Client: The target is the BFN domain-containing protein from Planctomycetota, numbered sequentially: MPVKMQLTRVIISEINDQQAIYLKEVDGVRTFPILIGEFEANIINRRLLEEPPHRPLTHDLLRMVIHALGGEPLEVVVSEIKDHTYFAVLKLQQNDQLIDIDCRPSDAIALSAHYDPPLPIYVAEEVLDEVS
The starting binder is a nanobody, also numbered straight along its chain: QVQLQESGGGLVQAGGSLRLSCAASGSDGIWFVMGWYRQAPGKLRELVAAITYLGDPGYADSVKGRFTISRDNAKNTVYLQMNSLKAEDTAVYYCNAQNFENRILQKYWGQGTQVTVSS

Modelled complex:
């Protein structure tokens, strides 16, 4: 069963040029970091601080295109780790069809942060067992 | 080479207090999560408390309100203040710390320190 998680923090370190998000169990104590890119970190951080940019950036544009095409995002799942790479799935509905979109965790979580409330975030138990 | 050096364990009477320390060395990276696990004889190792680099703590239900985790990022050291100790807290306590090497999450463990709570 996938475990419901929440995005708690973004770290942007100038010391060693590492950016990460922290995911924490909603109904538990496990937390782990995922390294992400600088662009995604800044986008996620702006949303957490409620300081959106003047113009829609990539993930806001993505949200708008999904809506314009009749899609409804439902949730994000960090679904597996292969060779130290994390994989995620954006689950959405269009015309009563469920659609799974392969994506990076950073992009999926950035998109989640563009919703109020944010889209639910899940992590597969096998991923959580490996990283925590 | 990474080393986690634990200290502060020992024998204490029920109701007493101990403070565990763990210093991480041998890496230039950020210690994104540091924490404590424990293992009693015949039981599985369990998470006691963890704290992020940004100071966000988490506690197992069995220790909430009695234990406090903290860290000093300048010293790469995590602390566990254990108050109101009970016999059920008797275990070997292991320091755990996580960093990234070559963008791969690495988990390190200390050798363990014995905590014994007597009645």
């Amino acid at each position: 069963m996938p475990v419901k998680m929440q995005l708690t923090r973004v770290i942007i370190s100038e010391i060693n040029d590492q950016q990460a998000i922290y995911l924490k169990e909603v109904d538990g104590v496990r937390t782990f970091p995922i390294l992400i890119g600088e662009f995604e970190a800044n986008i996620i951080n702006r949303r957490l601080l409620e300081e959106p940019p003047h113009r829609p950036l990539t993930h806001d544009l993505l949200r708008m295109v999904i809506h314009a095409l009749g899609g409804e995002p439902l949730e994000v799942v960090v679904s597996e780790i292969k060779d130290h790479t994390y994989f995620a799935v954006l689950k959405l509905q269009q015309n009563d069809q469920l659609i799974d979109i392969d994506c990076r965790p950073s992009d999926a979580i950035a998109l989640s942060a563009h919703y109020d409330p944010p889209l639910p975030i899940y992590v597969a138990e096998e991923v959580l067992d490996e990283v925590s | 080479q990474v080393q986690l050096q634990e200290s502060g364990g020992g024998l204490v009477q029920a109701g007493g207090s101990l403070r565990l320390s763990c210093a991480a060395s041998g890496s230039d990276g950020i210690w994104f999560v540091m924490g404590w696990y424990r293992q009693a004889p015949g039981k599985l190792r369990e998470l006691v408390a963890a704290i992020t680099y940004l100071g966000d703590p988490g506690y197992a239900d069995s220790v909430k309100g009695r234990f406090t985790i903290s860290r000093d990022n300048a010293k790469n050291t995590v602390y566990l203040q254990m108050n109101s100790l009970k016999a059920e807290d008797t275990a070997v306590y292991y320091c755990n710390a996580q960093n990234f090497e070559n963008r791969i999450l690495q988990k390190y463990w200390g050798q363990g320190t014995q905590v014994t709570v007597s009645s």
No laboratory measurements lie behind what follows; structures and binding effects alike are computed predictions.

Client: The first mutant carries three edits: arginine in place of Phe32, valine in place of Leu54 and glycine in place of Gln106. What did the old residues do?

Consultant: Phe32, in CDR1, packs on the target's Ile11, Gln18, Ala20, Tyr22 and Pro33, and its backbone hydrogen-bonds to Tyr22. Leu54, in CDR2, packs on Arg9 and Ile11. Gln106, in CDR3, has no lasting contact. The triple mutant is predicted to bind far more weakly, so the start remains the running best. The model settles on no reliable placement for the new residues. Arginine's charge probably suits that largely nonpolar patch badly, but three edits together can't be told apart.

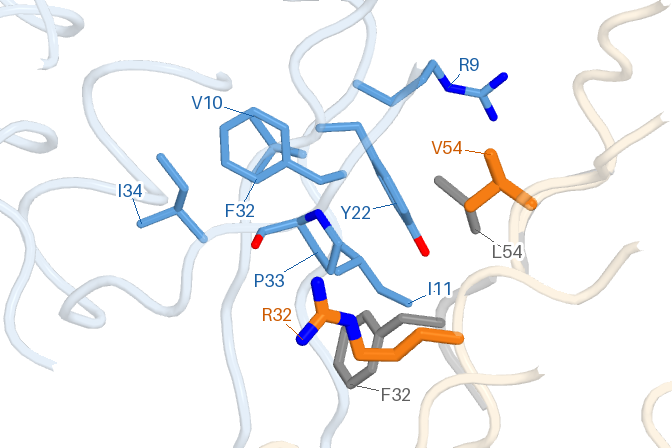
Arginine in place of Phe32 and valine in place of Leu54, with the old side chains gray, the new ones orange and target residues such as Arg9, Ile11, Tyr22 and Pro33 blue. These views use one predicted model apiece and draw its polar contacts as dashes; the text follows the consensus of the predictions, so the two can differ.

Client: Now tryptophan in place of Phe32, alone. Does a larger ring serve there?

Consultant: The phenylalanine has the contacts just described. With tryptophan, predicted binding is weaker, and the edit is dropped. Trp32 keeps Ile11, Ala20, Tyr22, Pro33 and the backbone hydrogen bond, but loses Gln18. Nearby, the binder's Asp56 no longer packs on Arg9. Perhaps the bulkier ring fits this version of the interface less well.

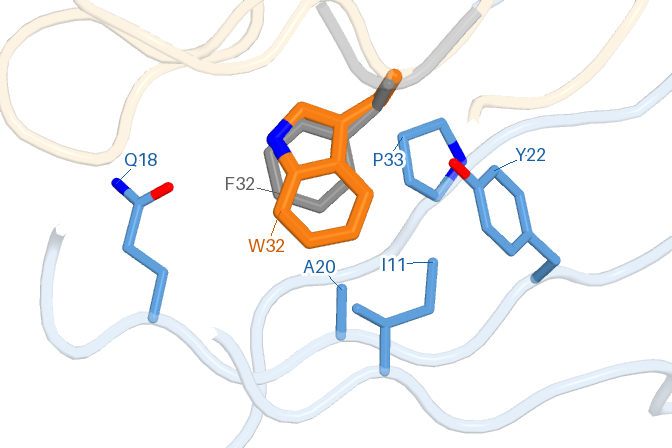
Tryptophan in place of Phe32, beside the target's Ile11, Gln18, Ala20, Tyr22 and Pro33.

Client: Next, isoleucine in place of Leu105 in CDR3. Those two are close cousins.

Consultant: Leu105 packs on the target's Pro33 and Val131. The swap is disfavored by the calculation, and leucine stays. Ile105 still meets Pro33 but trades Val131 for Leu35, while the binder's Val33 gains Pro33. Size and greasiness are nearly unchanged, so the difference in side-chain shape is the likelier cause.

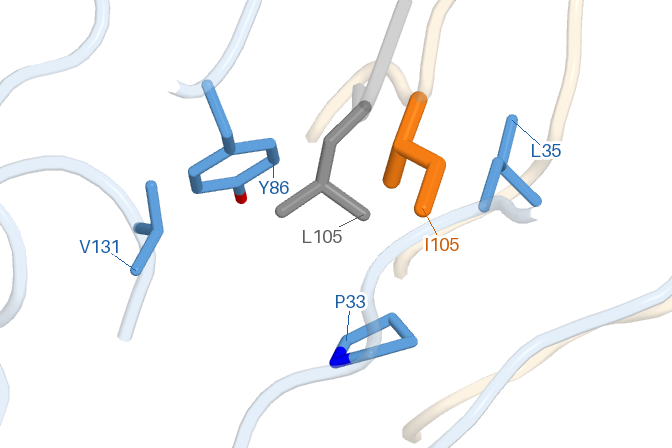
Isoleucine in place of Leu105, beside the target's Pro33, Leu35, Tyr86 and Val131.

Client: What about phenylalanine in place of Lys107, near the end of CDR3?

Consultant: The lysine side chain hydrogen-bonds to the backbone of the target's Ser132. Predicted affinity falls steeply with the edit, and the running best is unchanged. No trustworthy position emerges for Phe107. A plausible reason is that phenylalanine has neither the charge nor the hydrogen-bonding group of lysine.

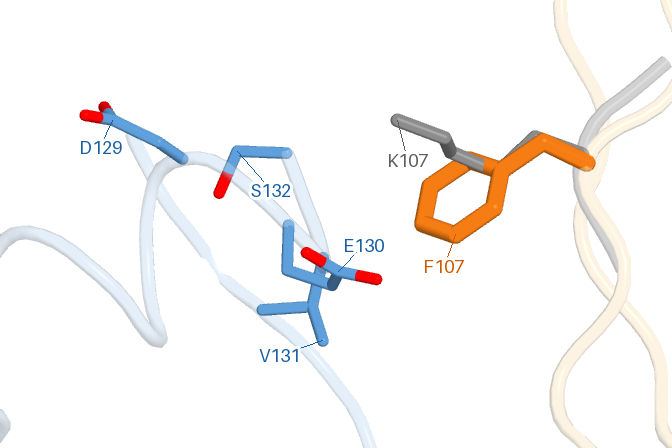
Phenylalanine in place of Lys107, beside the target's Asp129, Glu130, Val131 and Ser132.

Client: Then phenylalanine in place of Tyr53 in CDR2, which removes just a hydroxyl.

Consultant: Tyr53 packs on the target's Ile11, and its backbone hydrogen-bonds to Tyr22. Predicted binding is essentially level, so the running best keeps its tyrosine. Phe53 retains both contacts, and the binder's Val33 and Phe100 pick up Pro33 and Ile34. The hydroxyl seems to matter little here.

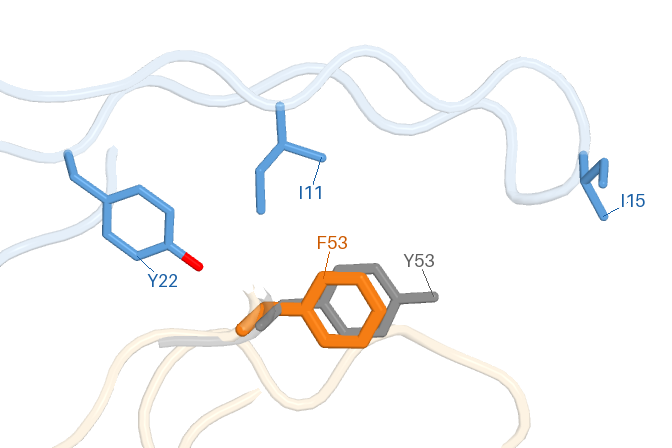
Phenylalanine in place of Tyr53, beside the target's Ile11, Ile15 and Tyr22.

Client: Still in CDR2, tyrosine in place of Thr52?

Consultant: Thr52 is a small residue packed on the target's Tyr22. The mutant is predicted to bind much more weakly and is set aside. The model can't place Tyr52 dependably, so there are no new contacts to read. Its far greater bulk may be more than this spot can hold.

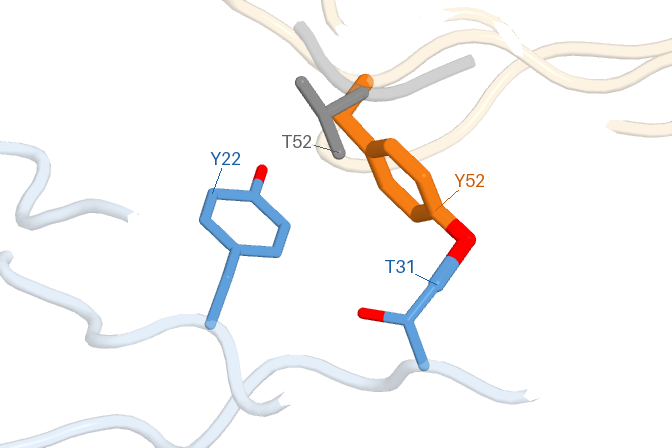
Tyrosine in place of Thr52, beside the target's Tyr22 and Thr31.

Client: The next edit is aspartate in place of Gly55, at the tip of the same loop. What did the glycine touch?

Consultant: Nothing steadily. Even so, predicted binding is stronger, and the mutant becomes the running best. Asp55 has no steady target contact either, so the contacts don't explain the gain.

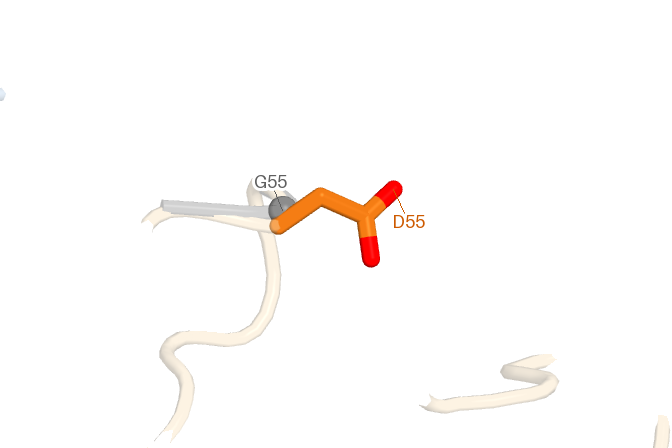
Aspartate in place of Gly55, with no target residue close enough to be drawn.

Client: On that background, tyrosine in place of Phe100 in CDR3?

Consultant: Phe100 packs on the target's Pro33 and Leu35. The edit is favored by the calculation, and Tyr100 joins Asp55 in the running best. The new side chain hydrogen-bonds to the backbones of Pro33 and Leu35 and packs on Pro33, Ile34 and Leu35, while its own backbone bonds to Gln18. Elsewhere, the binder's Asp28 gains a backbone hydrogen bond to Asn16, and Ile30 gains Ile11. Tyrosine probably helps by keeping the aromatic ring and adding a polar hydroxyl.

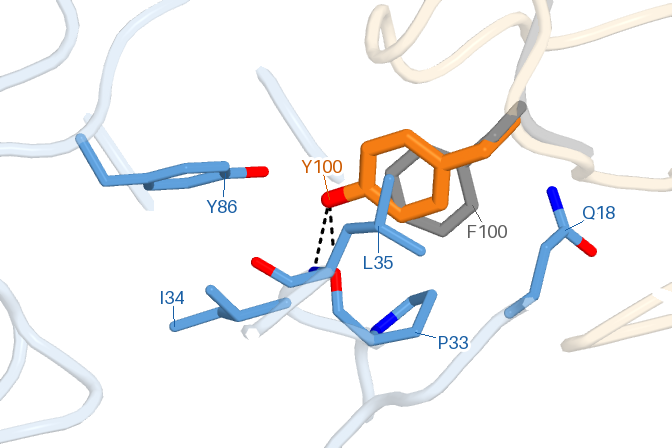
Tyrosine in place of Phe100, beside the target's Gln18, Pro33, Ile34, Leu35 and Tyr86.

Client: Three edits again: proline in place of Ile30, phenylalanine in place of Leu54, and phenylalanine in place of Tyr100, which restores the original residue.

Consultant: Ile30, in CDR1, packs on the target's Ile11 and Asn16, Leu54 on Arg9 and Ile11, and Tyr100 has the contacts just listed. Predicted affinity falls sharply, and all three are rejected. Pro30 only grazes Ser13 and Asn16. Phe54 keeps both of leucine's contacts, whereas Phe100 keeps Pro33 and Leu35 but loses Ile34 and the hydrogen bonds. The binder's Asp28 and Phe32 also lose Asn16 and Gln18. The lost contacts fit the result, though no single edit can be blamed.

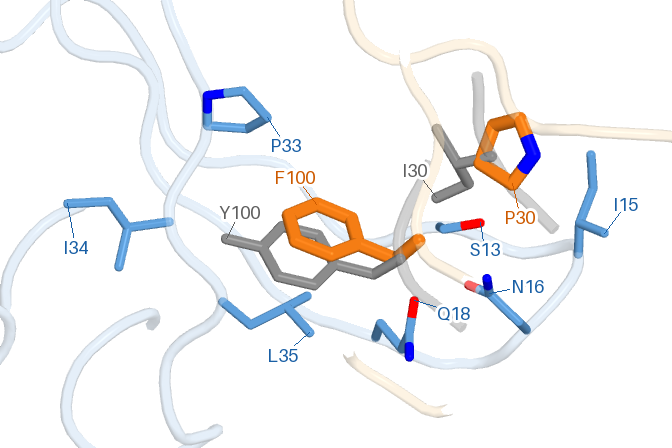
Proline in place of Ile30 and phenylalanine in place of Tyr100, beside target residues including Ile15, Asn16, Gln18, Pro33 and Leu35.

Client: Glutamate in place of Leu54, by itself. Arg9 is right there, after all.

Consultant: Leucine packs on the target's Arg9 and Ile11. With glutamate the mutant is predicted to bind more weakly, and Leu54 stays. Glu54 touches the same two residues, but the binder's Asp56 gives up its salt bridge and packing with Arg9 and pairs with Lys24 instead. A second acid beside Asp56 may upset the existing charge pairing.

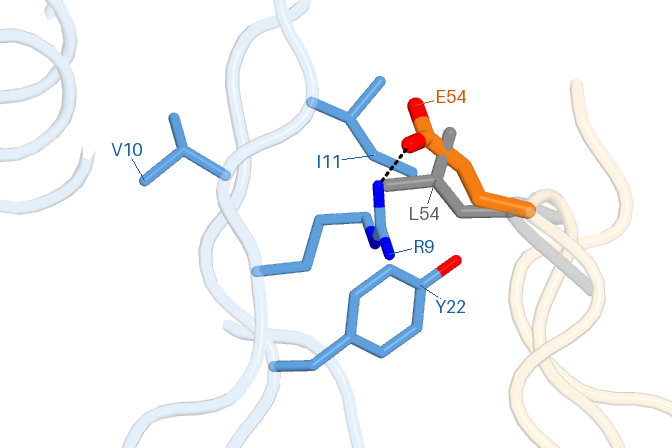
Glutamate in place of Leu54, beside the target's Arg9, Val10, Ile11 and Tyr22.

Client: Another trio: tryptophan in place of Phe32, phenylalanine in place of Leu54 and leucine in place of Gln98 in CDR3.

Consultant: Phe32 and Leu54 hold their familiar contacts, and the Gln98 side chain hydrogen-bonds to the backbone of the target's Val131. Together the edits are predicted to bind more tightly, so all three enter the running best. Trp32 keeps all but Gln18, Phe54 adds Tyr22 to Arg9 and Ile11, and Leu98 lightly touches Thr31, Phe32, Pro33 and Val131. The binder's Lys107 gains Asp129's backbone and packs on Ser132, while Asp28 and Ile30 lose contacts. Added nonpolar surface may be the benefit, but the shares are unknown, and tryptophan alone did worse on the starting design.

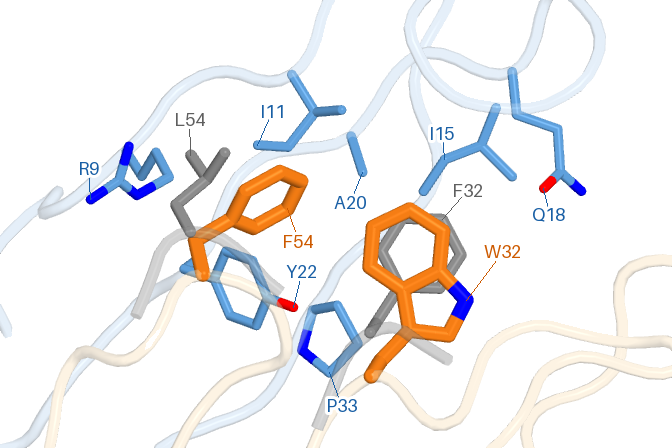
Tryptophan in place of Phe32 and phenylalanine in place of Leu54, beside target residues including Arg9, Ile11, Ala20, Tyr22 and Pro33.

Client: Isoleucine in place of Gly58, also in CDR2?

Consultant: The glycine just brushes the target's Lys24 and Val29. This edit is strongly disfavored by the calculation, and the glycine is kept. Ile58 gets no reliable placement. A branched side chain where there was none may simply be too large.

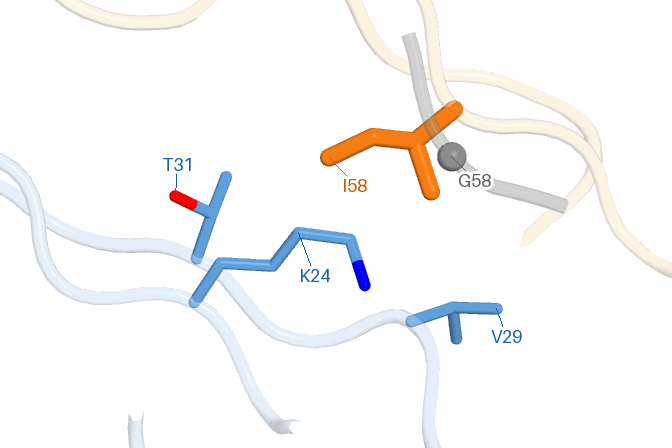
Isoleucine in place of Gly58, beside the target's Lys24, Val29 and Thr31.

Client: Now asparagine in place of Phe54, tyrosine in place of Gly58 and serine in place of Leu98, all at once.

Consultant: Phe54 packs on the target's Arg9, Ile11 and Tyr22, while Gly58 and Leu98 make only light contacts. Predicted binding is weaker, and the running best stands. Asn54 loses Tyr22, Ser98 touches nothing steadily, and Lys107 loses its bond to Asp129. Yet Tyr58 packs on Lys24 and Thr31, and the binder's Ile30, Trp32 and Tyr53 each gain a contact. Swapping nonpolar side chains for polar ones at 54 and 98 may outweigh those gains, but the edits aren't separated.

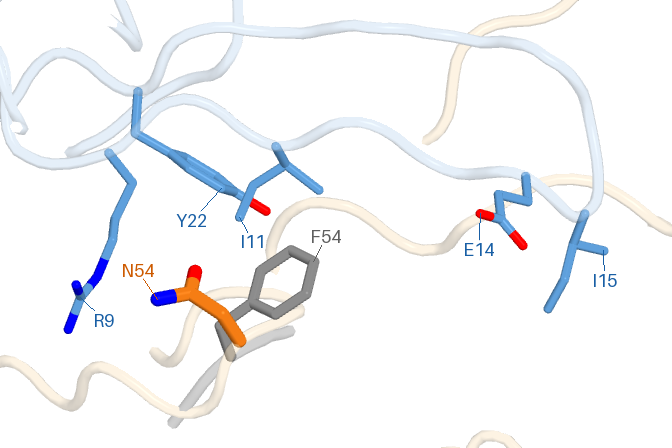
Asparagine in place of Phe54, beside the target's Arg9, Ile11, Glu14, Ile15 and Tyr22.

Client: Glutamine in place of Val33 in CDR1?

Consultant: Val33 packs on the target's Thr31. The mutant is predicted to bind far more weakly, and valine remains. The model finds no dependable position for Gln33. Its longer, polar side chain probably suits this tight, nonpolar position poorly.

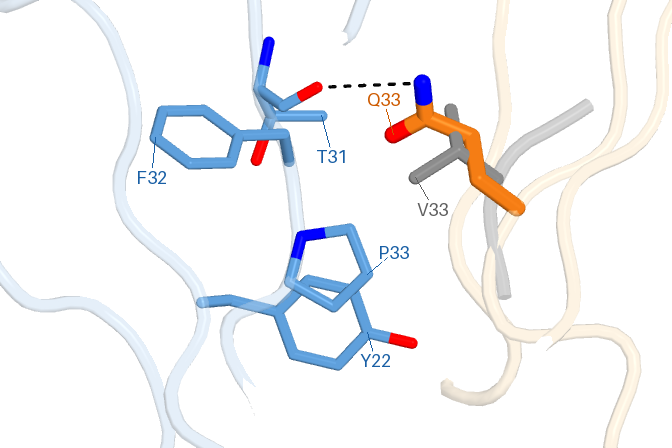
Glutamine in place of Val33, beside the target's Tyr22, Thr31, Phe32 and Pro33.

Client: Lysine in place of Arg103 in CDR3 keeps the positive charge. Does anything shift?

Consultant: Arginine packs on the target's Leu35. Predicted affinity hardly moves, and the running best keeps Arg103. Lys103 packs on Leu35 too; both are long, positively charged side chains, which may be why they look interchangeable.

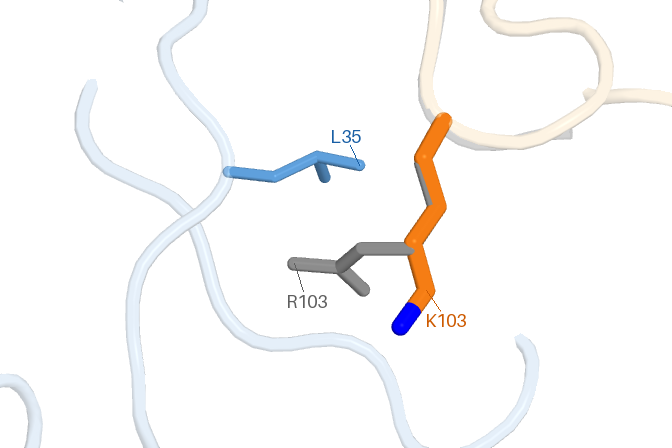
Lysine in place of Arg103, beside the target's Leu35.

Client: And valine in place of Pro57, in CDR2?

Consultant: The backbone of Pro57 hydrogen-bonds to the target's Lys24. The calculation shows no real change, and proline stays. Val57 merely skims Lys24, so that hydrogen bond seems to contribute little.

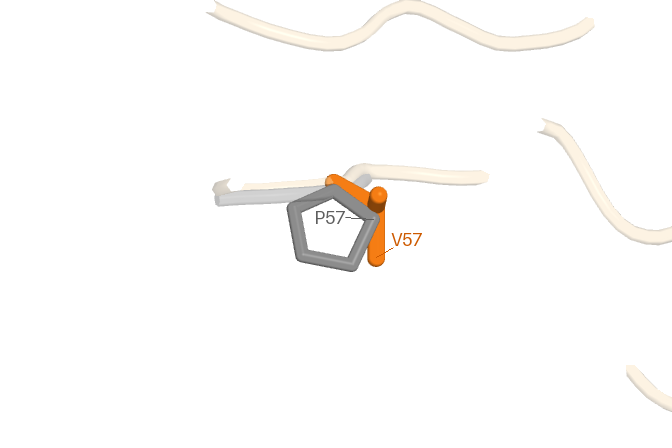
Valine in place of Pro57, with no target residue close enough to be drawn.

Client: Last, lysine in place of Gly58, phenylalanine in place of Tyr100 and valine in place of Leu105.

Consultant: Gly58 brushes Lys24 and Val29. The Tyr100 side chain now hydrogen-bonds to the backbone of the target's Pro33 and packs on Pro33 and Leu35, and Leu105 packs on Pro33 and Val131. Predicted binding is much weaker, and none is kept. No reliable placement emerges for the new residues. Lysine would set a positive charge near the target's Lys24, a likely handicap, though its share can't be isolated.

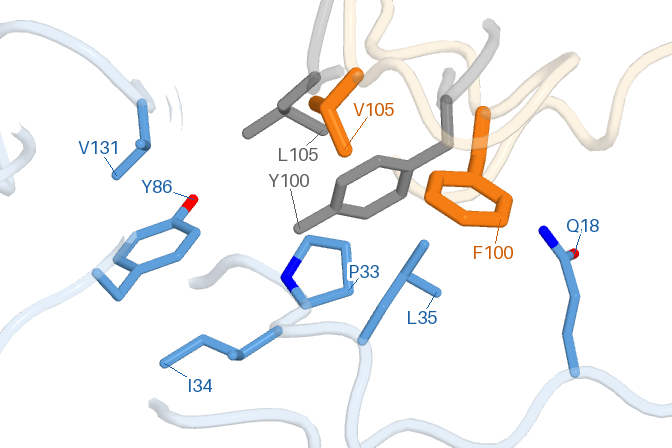
Phenylalanine in place of Tyr100 and valine in place of Leu105, beside target residues including Pro33, Ile34, Leu35, Tyr86 and Val131.

Client: So which design finishes on top?

Consultant: The one with Trp32, Phe54, Asp55, Leu98 and Tyr100, predicted to bind far more tightly than the start: QVQLQESGGGLVQAGGSLRLSCAASGSDGIWWVMGWYRQAPGKLRELVAAITYFDDPGYADSVKGRFTISRDNAKNTVYLQMNSLKAEDTAVYYCNALNYENRILQKYWGQGTQVTVSS

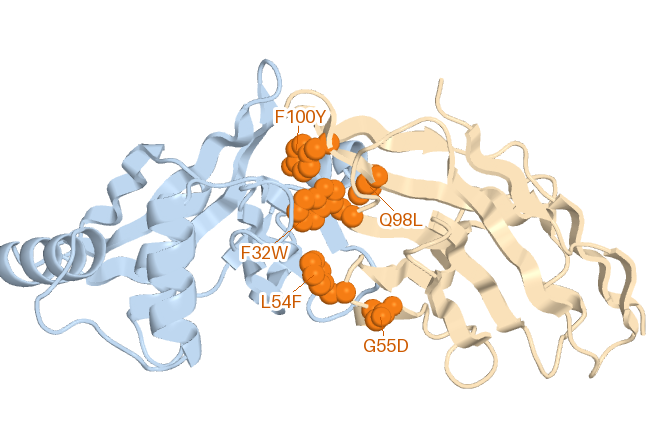
The whole complex, target pale blue and binder pale orange, with the side chains that differ from the start as orange spheres.

Client: What does this target want from a binder?

Consultant: The predictions favor an aromatic residue at 32, over Ile11, Ala20, Tyr22 and Pro33. Tryptophan is favored there only alongside other edits. At 54, over Arg9 and Ile11, they favor a nonpolar side chain: glutamate alone is worse, and phenylalanine appears in the best design, though its own effect is untested. Asp56 should be left free to pair with Arg9.

In CDR3, tyrosine at 100 is the clearest contact-based gain, joining ring packing on Pro33 and Leu35 to hydrogen bonding. Leucine at 105 is preferred to isoleucine, and lysine at 107 to phenylalanine. Position 103 accepts arginine or lysine.

Small residues are favored where space looks short: threonine at 52 and glycine at 58. Valine at 33 should not give way to glutamine. Positions 53 and 57 tolerate the changes tried, and aspartate at 55 helps for reasons the contacts don't show. Above all, avoid bulk at 52 and 58, and polar or charged side chains in the nonpolar patches.